# Shaping a minibinder against a Pedobacter response regulator

The target, a Pedobacter response regulator or one domain of it: MRKVLIIEDDIDILNVMTTILKDSYHVLPISSPRQWKNDVEEFQPDIAIIDVHLGDEDGINICRELKSNSKTSHIKLVVTSALVIQPERLKEYCDAYLEKPFEIDNFTEIIEDVQLK

The starting design, a 70-residue minibinder: SYFAAYKRYQLVQLRHFQTKQALEADRGGENRADLEAELKRLSVELPITRAEHDKAKAEYLAEMARLRRQ

Co-folded model of the target and the binder:
Amino acid sequence: MRKVLIIEDDIDILNVMTTILKDSYHVLPISSPRQWKNDVEEFQPDIAIIDVHLGDEDGINICRELKSNSKTSHIKLVVTSALVIQPERLKEYCDAYLEKPFEIDNFTEIIEDVQLK
Amino acid sequence: SYFAAYKRYQLVQLRHFQTKQALEADRGGENRADLEAELKRLSVELPITRAEHDKAKAEYLAEMARLRRQ
């Protein structure tokens, strides 16, 4: 079963994503990014779903660090945001983009598709 | 507020999803009528919460634009 790390500081939305994925994936939900490097190292995710806005932390910076490190650059990155973002600008930093709120079927398709790339 | 509205829409989507899965798992059919009624109710609620979300988002973006002009 593939491993999915979710970094989302809204507990309700984190629970939505976890509930949808838990039957198909081994999910680690994280509401605080303070120790995200340790969380990645210990969990060894295949896919990371990362919210752009994590309070004082910028989710794009987490994606950039993951892509730039050879030990983590294989992790498939899905960036989520509640605000309109131009997806073309995000291609350097992520493998897929998901606007919140999301359609559940679209969410599951994106996660399935990104692991096949 | 916008964030409350998008959460409401997302949570209704989750309940709709879970109700569909419960219907698929209901072999005895004893709960079928209740689950089908709940699914119908949620199917009506979904577009309402989506419309509320769309309105709240437009209001939020308009307010952010106003604050930038200050």
């Amino acid at each position: 079963m593939r491993k999915v790390l979710i970094i989302e500081d809204d507990i309700d939305i984190l629970n939505v994503m976890t509930t949808i994925l838990k039957d198909s994936y081994h999910v680690l939900p994280i509401s605080s990014p303070r120790q995200w490097k340790n969380d990645v190292e210990e969990f060894q995710p295949d896919i990371a779903i990362i919210d752009v806005h994590l309070g004082d932390e910028d989710g794009i910076n987490i994606c950039r660090e993951l892509k730039s490190n050879s030990k983590t650059s294989h992790i498939k990155l899905v960036v989520t945001s509640a605000l309109v973002i131009q997806p073309e600008r995000l291609k350097e930093y992520c493998d897929a983009y998901l606007e919140k709120p999301f359609e559940i079927d679209n969410f599951t398709e994106i996660i399935e598709d990104v692991q096949l790339k | 507020s916008y964030f409350a509205a998008y959460k409401r829409y997302q949570l209704v989507q989750l309940r709709h999803f879970q109700t569909k899965q419960a219907l698929e798992a209901d072999r005895g059919g004893e709960n079928r009528a209740d689950l089908e009624a709940e699914l119908k109710r949620l199917s009506v609620e979904l577009p309402i919460t989506r419309a509320e979300h769309d309105k709240a988002k437009a209001e939020y973006l308009a307010e952010m634009a106003r604050l930038r002009r200050q």

The target's site combines helical residues (Asp12, Ile13, Val16, Thr19, Ile20, Ile104), loop residues (Asp10, Ala82, Leu83, Lys100 through Glu103) and a strand residue, Glu99. The binder lays helix 1 across it, with support from helix 2.

Every structure and binding change here is computed, not measured. Each variant is built from the current lead, initially the starting design, and compared with it.

## The polar edges and their neighbours

Would the p.Tyr2Phe + p.Lys7Arg + p.Gln21Asn variant bind better or worse than the starting design? Worse, by prediction. The binder's position 2 trades a hydrogen bond to the backbone of target Ala82 for packing against Ala82 and Leu83. Arg7 keeps the salt bridge to target Asp10 but loses the one to Asp12, along with contact with Ile13. Position 21 loses a faint touch on target Asp23. The lost polar bonds may matter, but no edit is isolated.

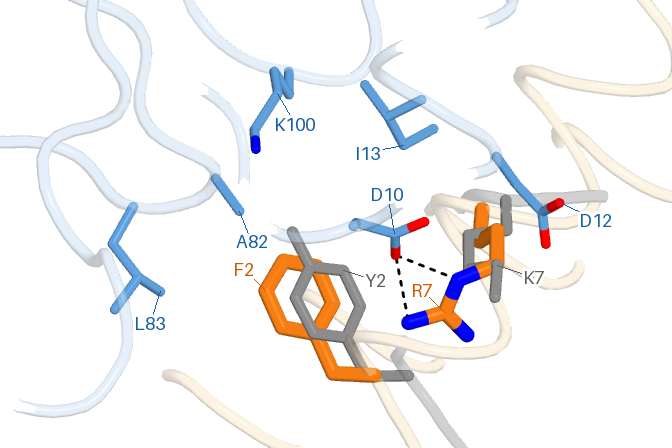
Binder edits p.Lys7Arg and p.Tyr2Phe near target Asp10, Asp12, Ala82 and Leu83, with old side chains gray, new ones orange and target residues blue. In every panel, a dashed line is a polar contact in that particular model; only those that persist from model to model count as bonds in the text.

Would p.His53Asn strengthen the binder's grip? No, predicted binding stays roughly where it was. On helix 2, asparagine rests against target Pro101 as histidine does, so the ring seems dispensable. His53 stays.

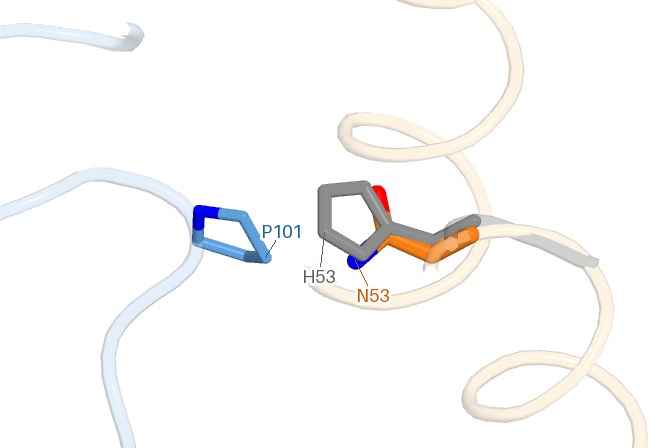
Binder edit p.His53Asn beside target Pro101.

What is p.Lys7Arg + p.Gln10Phe + p.Phe17Gln likely to do to binding? Likely almost nothing. Arg7 bridges both target Asp10 and Asp12. Phe10 packs against target Ile13 and Lys100 through Phe102, but cannot make glutamine's hydrogen bond to the Phe102 backbone. Gln17 gives up target Ile20 and hydrogen-bonds to Glu103 and the Ile104 backbone, while binder Tyr9 and Gln13 lose their hydrogen bonds. Gains and losses may cancel, and none of these edits is kept.

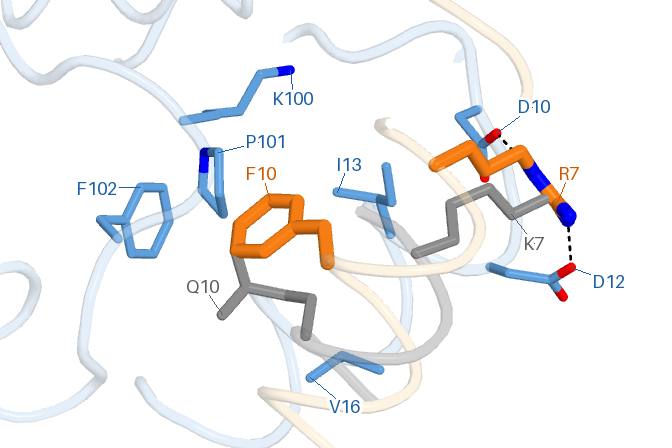
Binder edits p.Gln10Phe and p.Lys7Arg among target Asp10, Asp12, Ile13, Pro101 and Phe102.

Up, down or flat: where does p.Lys57Arg send predicted binding? Flat. Either positive side chain reaches from helix 2 to form a salt bridge with target Glu99, so the lead is unchanged.

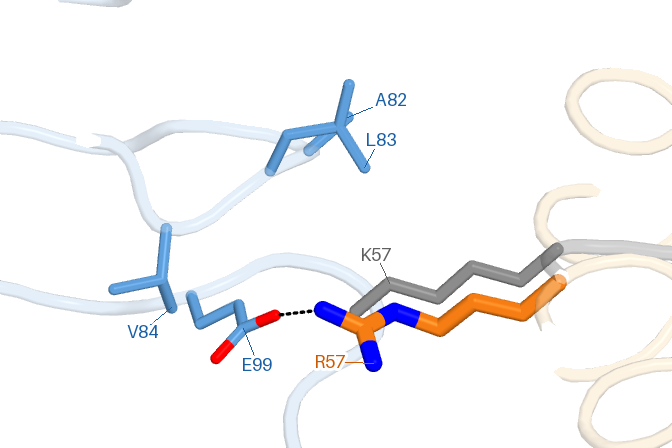
Binder edit p.Lys57Arg near target Glu99 and Leu83.

## The middle of helix 1

Would p.Gln10Met + p.Gln13Tyr + p.His53Phe bind better or worse than the current lead? The prediction is worse, with no reliable placement on the target. In the lead, both binder glutamines hydrogen-bond to the backbone of target Phe102, and His53 lies against Pro101. Losing both amides may be costly, but there are no trustworthy new contacts to confirm it.

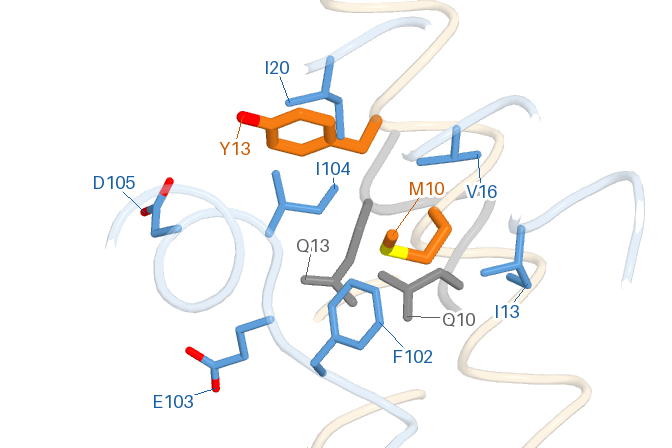
Binder edits p.Gln10Met and p.Gln13Tyr near target Ile13, Val16, Phe102 and Ile104.

Would p.Gln10Met + p.Leu14Tyr + p.Arg50Lys tighten the grip? No, the predicted grip weakens, and the binding position is again uncertain. Besides removing the binder's Gln10 amide, these edits alter Leu14, which covers target Val16 and Thr19, and Arg50, which pairs with target Glu103. Met10 is common to both unplaced variants, making it a suspect without establishing its role.

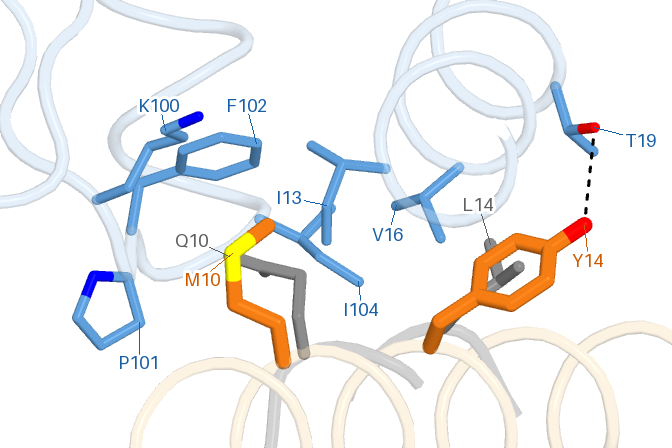
Binder edits p.Gln10Met and p.Leu14Tyr near target Val16, Thr19 and Phe102.

What is p.Leu14Ile likely to do to binding? Likely diminish it. The binder shifts, and position 14 leaves target Val16 and Thr19 for Asp12. Binder Phe17 takes over the vacated surface, but Lys7 loses its salt bridge to target Asp12. Isoleucine is as hydrophobic as leucine but branches nearer the backbone, so shape is the probable cause.

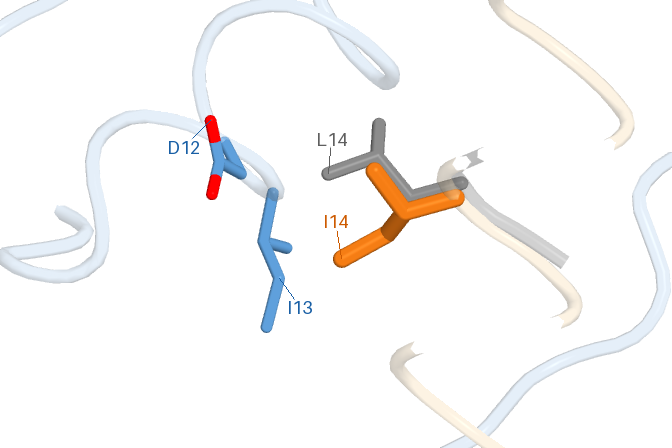
Binder edit p.Leu14Ile near target Asp12 and Ile13, with the old binder laid onto the new pose.

Does p.Tyr2Phe + p.Leu14Phe + p.Lys57Arg move predicted binding up, down or not at all? Up, and the current lead takes on all three edits. Phe14 keeps target Val16 and Thr19 and also reaches Ile20. Phe2 exchanges its predecessor's hydrogen bond for packing on target Ala82 and Leu83, and Arg57 retains the bridge to Glu99. Since Arg57 alone changes little, the broader hydrophobic coverage is a plausible explanation, though neither phenylalanine is isolated.

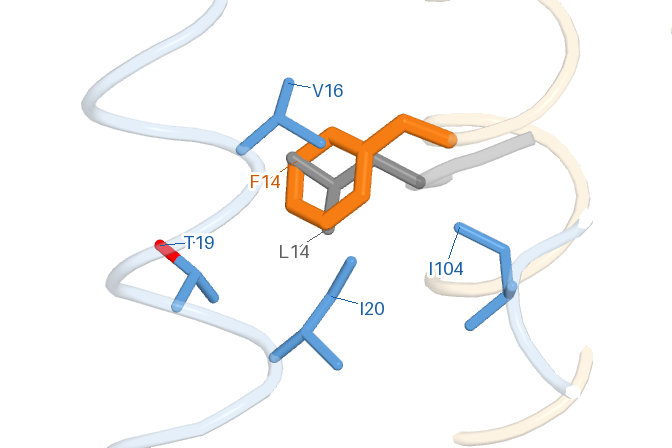
Binder edit p.Leu14Phe beside target Val16, Thr19, Ile20 and Ile104.

Would p.Phe3Ile + p.Tyr9Ile + p.Gln10Tyr bind better or worse than this lead? Far worse in the prediction, which finds no dependable arrangement. The edits remove the binder's Phe3 ring from target Ala82, its Tyr9 from Pro101 and Glu103, and its Gln10 amide from the Phe102 backbone. Their individual costs cannot be separated.

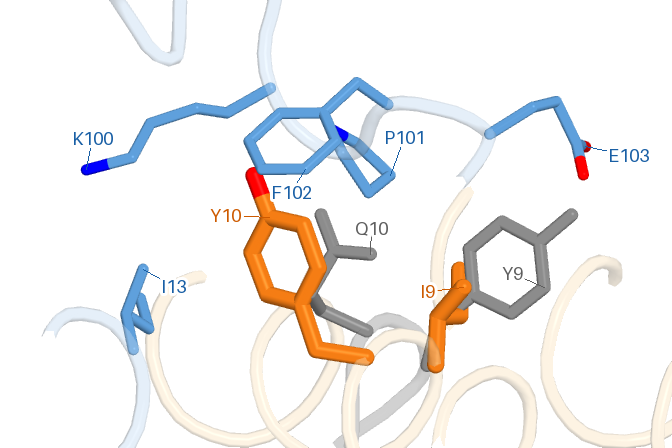
Binder edits p.Gln10Tyr and p.Tyr9Ile near target Ile13, Pro101, Phe102 and Glu103.

## The flanks of helix 1

Would p.Tyr6Ala strengthen the hold on the target? No, the modelled hold weakens. The binder's Tyr6 packs against target Ala82, Lys100 and Pro101 and hydrogen-bonds to Lys100, whereas alanine only grazes Ala82. Binder Lys7 also swaps its bridge to target Asp10 for Glu8 and Asp9. A methyl group appears too small to fill this space.

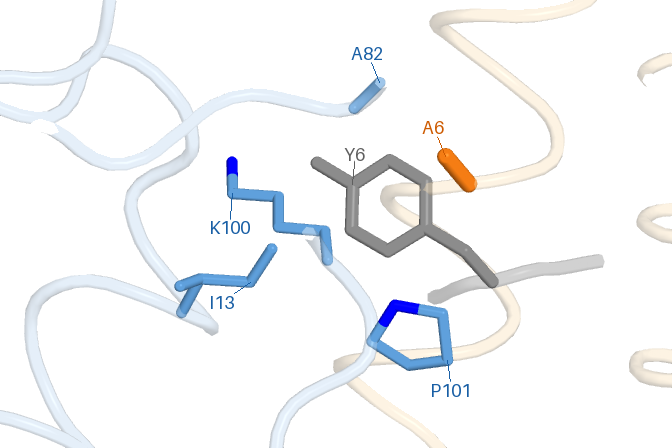
Binder edit p.Tyr6Ala among target Ile13, Ala82, Lys100 and Pro101.

What would you expect p.Phe17Trp to do to binding? It is predicted to enhance it, and Trp17 joins the current lead. The phenylalanine in the preceding lead touches only target Ile104, while the larger indole spans Ile20 as well. That extra nonpolar cover seems to outweigh the contacts binder Gln13 loses with target Glu103 and the Ile104 backbone.

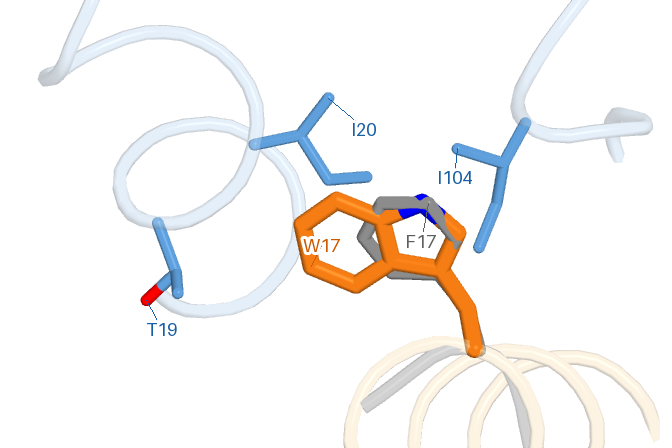
Binder edit p.Phe17Trp beside target Thr19, Ile20 and Ile104.

Up, down or flat for p.Phe2Leu + p.Leu11Arg + p.Trp17Asp? Predicted binding goes sharply down, and the binder has no convincing position. In the lead, Phe2 covers target Ala82 and Leu83, Leu11 touches Asp12, and Trp17 covers Ile20 and Ile104. A small, charged aspartate looks poorly suited to two isoleucines, although the other edits may contribute.

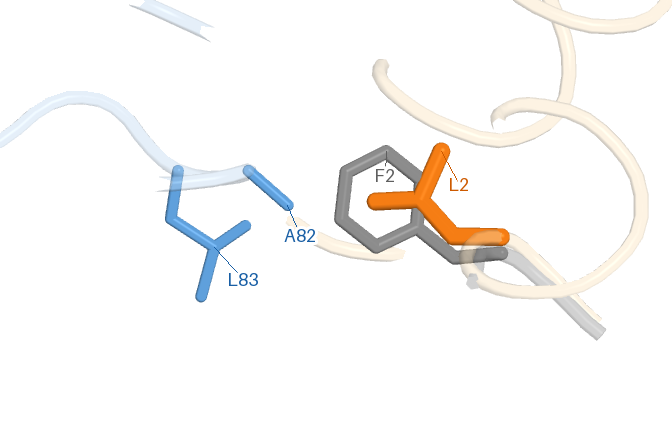
Binder edit p.Phe2Leu near target Ala82 and Leu83, with the variant laid onto the earlier design's pose.

Would the p.Tyr6Leu variant bind better or worse than the current lead? Better, as modelled, so Leu6 is carried forward. Leucine keeps the packing against target Ala82, Lys100 and Pro101 while giving up the hydrogen bond to Lys100. Taken with the alanine result, this suggests that nonpolar filling matters more than a ring or hydroxyl. The contacts alone do not explain why leucine beats tyrosine.

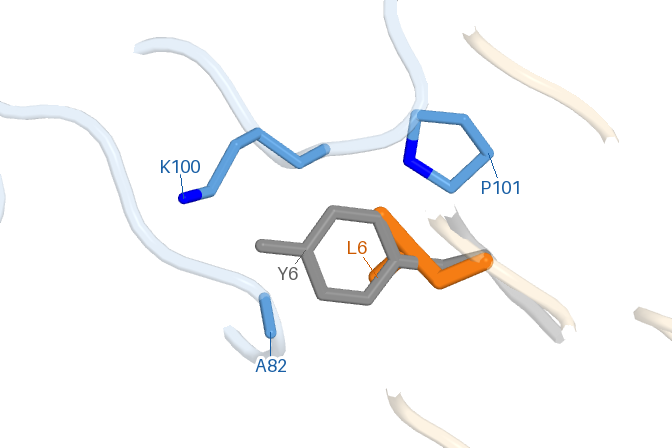
Binder edit p.Tyr6Leu among target Ala82, Lys100 and Pro101.

## The acidic patch and the adjoining hydrophobic surface

Would p.Lys7Pro give a firmer grip? No, a looser one is predicted. Proline touches target Asp10 and Ile13 but cannot make lysine's salt bridges to Asp10 and Asp12. It also lacks the backbone NH that a helix uses for hydrogen bonding, so lost charge and helix strain could both contribute.

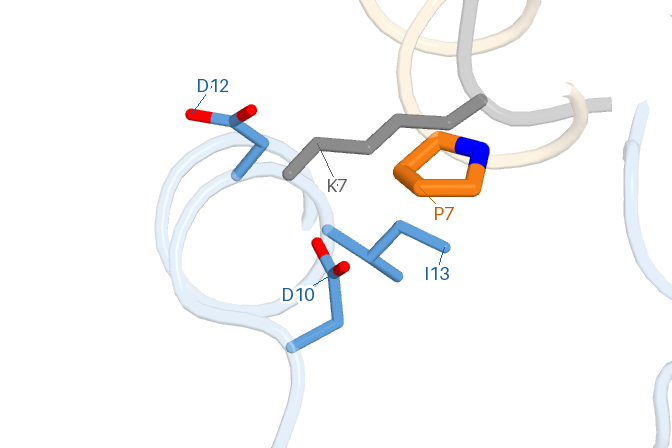
Binder edit p.Lys7Pro beside target Asp10, Asp12 and Ile13.

What is p.Phe14Ile likely to do to binding? Likely diminish it greatly. The binder's ring covers target Val16, Thr19 and Ile20, but isoleucine reaches only Val16. Having now trailed both leucine and phenylalanine here, isoleucine appears to lack the reach this surface needs.

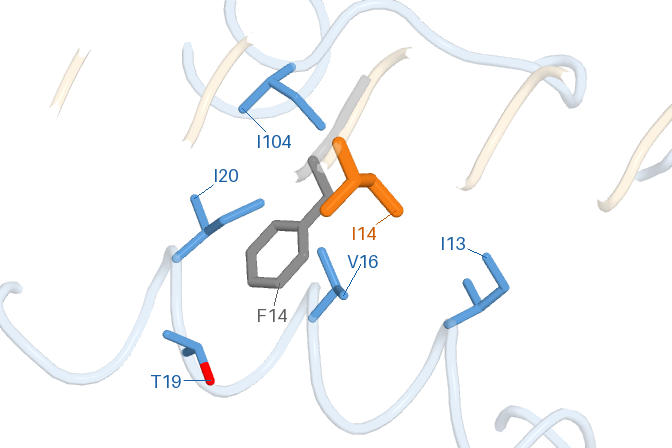
Binder edit p.Phe14Ile near target Val16, Thr19 and Ile20.

Does p.Gln10Trp send predicted binding up, down or nowhere? Far down. Yet tryptophan keeps the packing on target Ile13, Pro101 and Phe102, retains a hydrogen bond to the Phe102 backbone, and adds Lys100. Binder Leu11 loses target Asp12, but the contacts do not account for so large a drop. The indole may be too bulky, even though the smaller phenylalanine is tolerated alongside other edits.

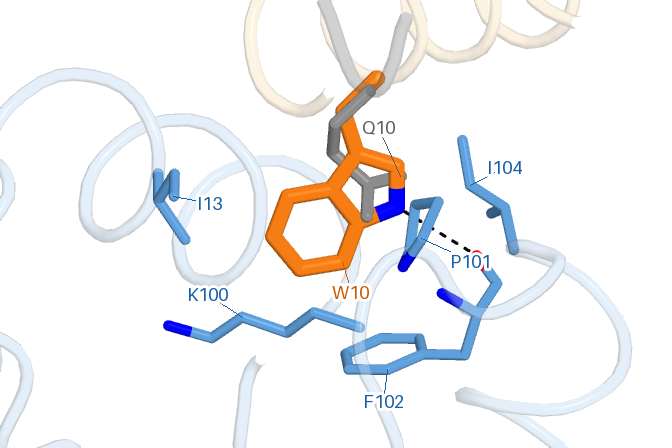
Binder edit p.Gln10Trp among target Ile13, Lys100, Pro101 and Phe102.

Would p.Lys7Ala bind better or worse than the current lead? Worse, the prediction says. Alanine touches only target Ile13, leaving Asp10 and Asp12 without their salt bridges, and binder Trp17 slips off target Ile20. Alanine suits helices, so this result points to the missing lysine side chain as a cost shared with the proline variant.

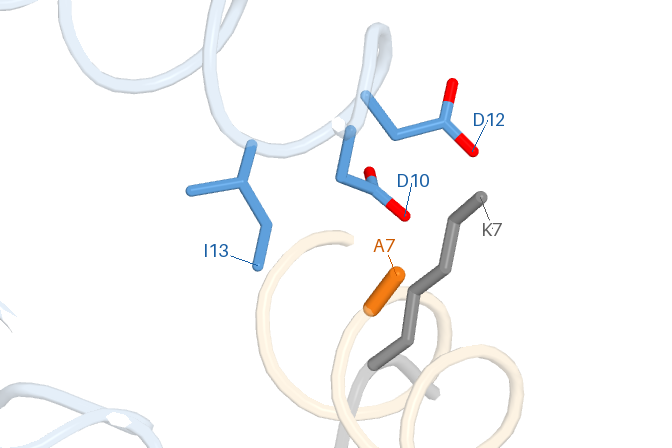
Binder edit p.Lys7Ala beside target Asp10, Asp12 and Ile13.

Would p.Lys7Arg + p.Leu11Ser + p.Gln18Glu strengthen the grip? No, it is predicted to weaken it greatly. Arg7 preserves both bridges to target Asp10 and Asp12, but Ser11 loses leucine's packing on Asp12, and Glu18 loses a faint contact with Thr19. Lost packing or added negative charge near an acidic surface could matter, though these modest contact changes leave the size of the drop unexplained.

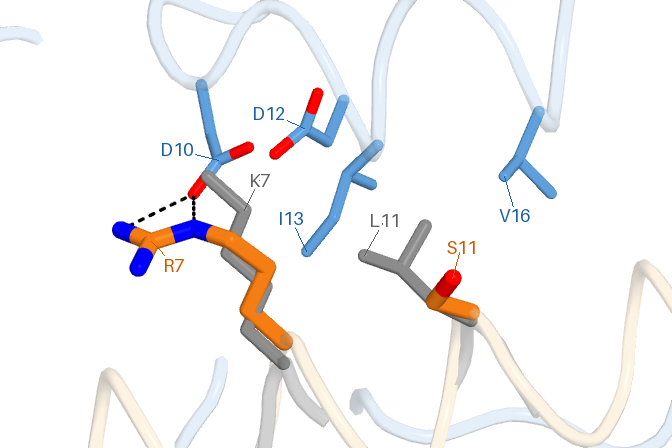
Binder edits p.Lys7Arg and p.Leu11Ser near target Asp10, Asp12, Ile13 and Val16.

## What this target asks of a binder

The best design carries p.Tyr2Phe + p.Tyr6Leu + p.Leu14Phe + p.Phe17Trp + p.Lys57Arg. It has a confidently modelled interface and is predicted to bind far better than the start.

Its sequence: SFFAALKRYQLVQFRHWQTKQALEADRGGENRADLEAELKRLSVELPITRAEHDKARAEYLAEMARLRRQ

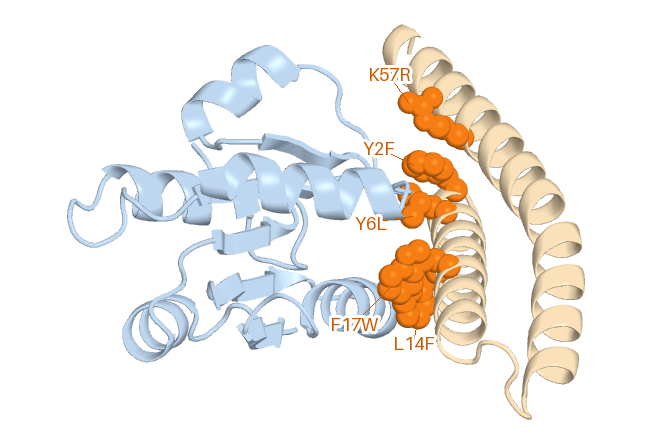
The final complex, with the target pale blue, the binder pale orange and side chains that differ from the start as orange spheres.

The predictions favor a hydrophobic face on helix 1, fitted position by position. Binder Leu6 fills the space by target Ala82, Lys100 and Pro101. Aromatic Phe14 and Trp17 cover target Val16, Thr19, Ile20 and Ile104, while Phe2 and Phe3 rest on Ala82.

They also favor polar partners within that face: binder Lys7 for target Asp10 and Asp12, and Gln10 for the Phe102 backbone. Helix 2 appears more forgiving, accepting lysine or arginine at 57 opposite target Glu99, and histidine or asparagine at 53 against Pro101.

The clearest things to avoid in the binder are alanine at 6, alanine or proline at 7, tryptophan at 10 and isoleucine at 14. Methionine or tyrosine at 10, polar replacements for Leu11 and aspartate at 17 are suspect only as parts of combined edits. Across these predictions, a larger side chain helps only where the target's surface suits its shape.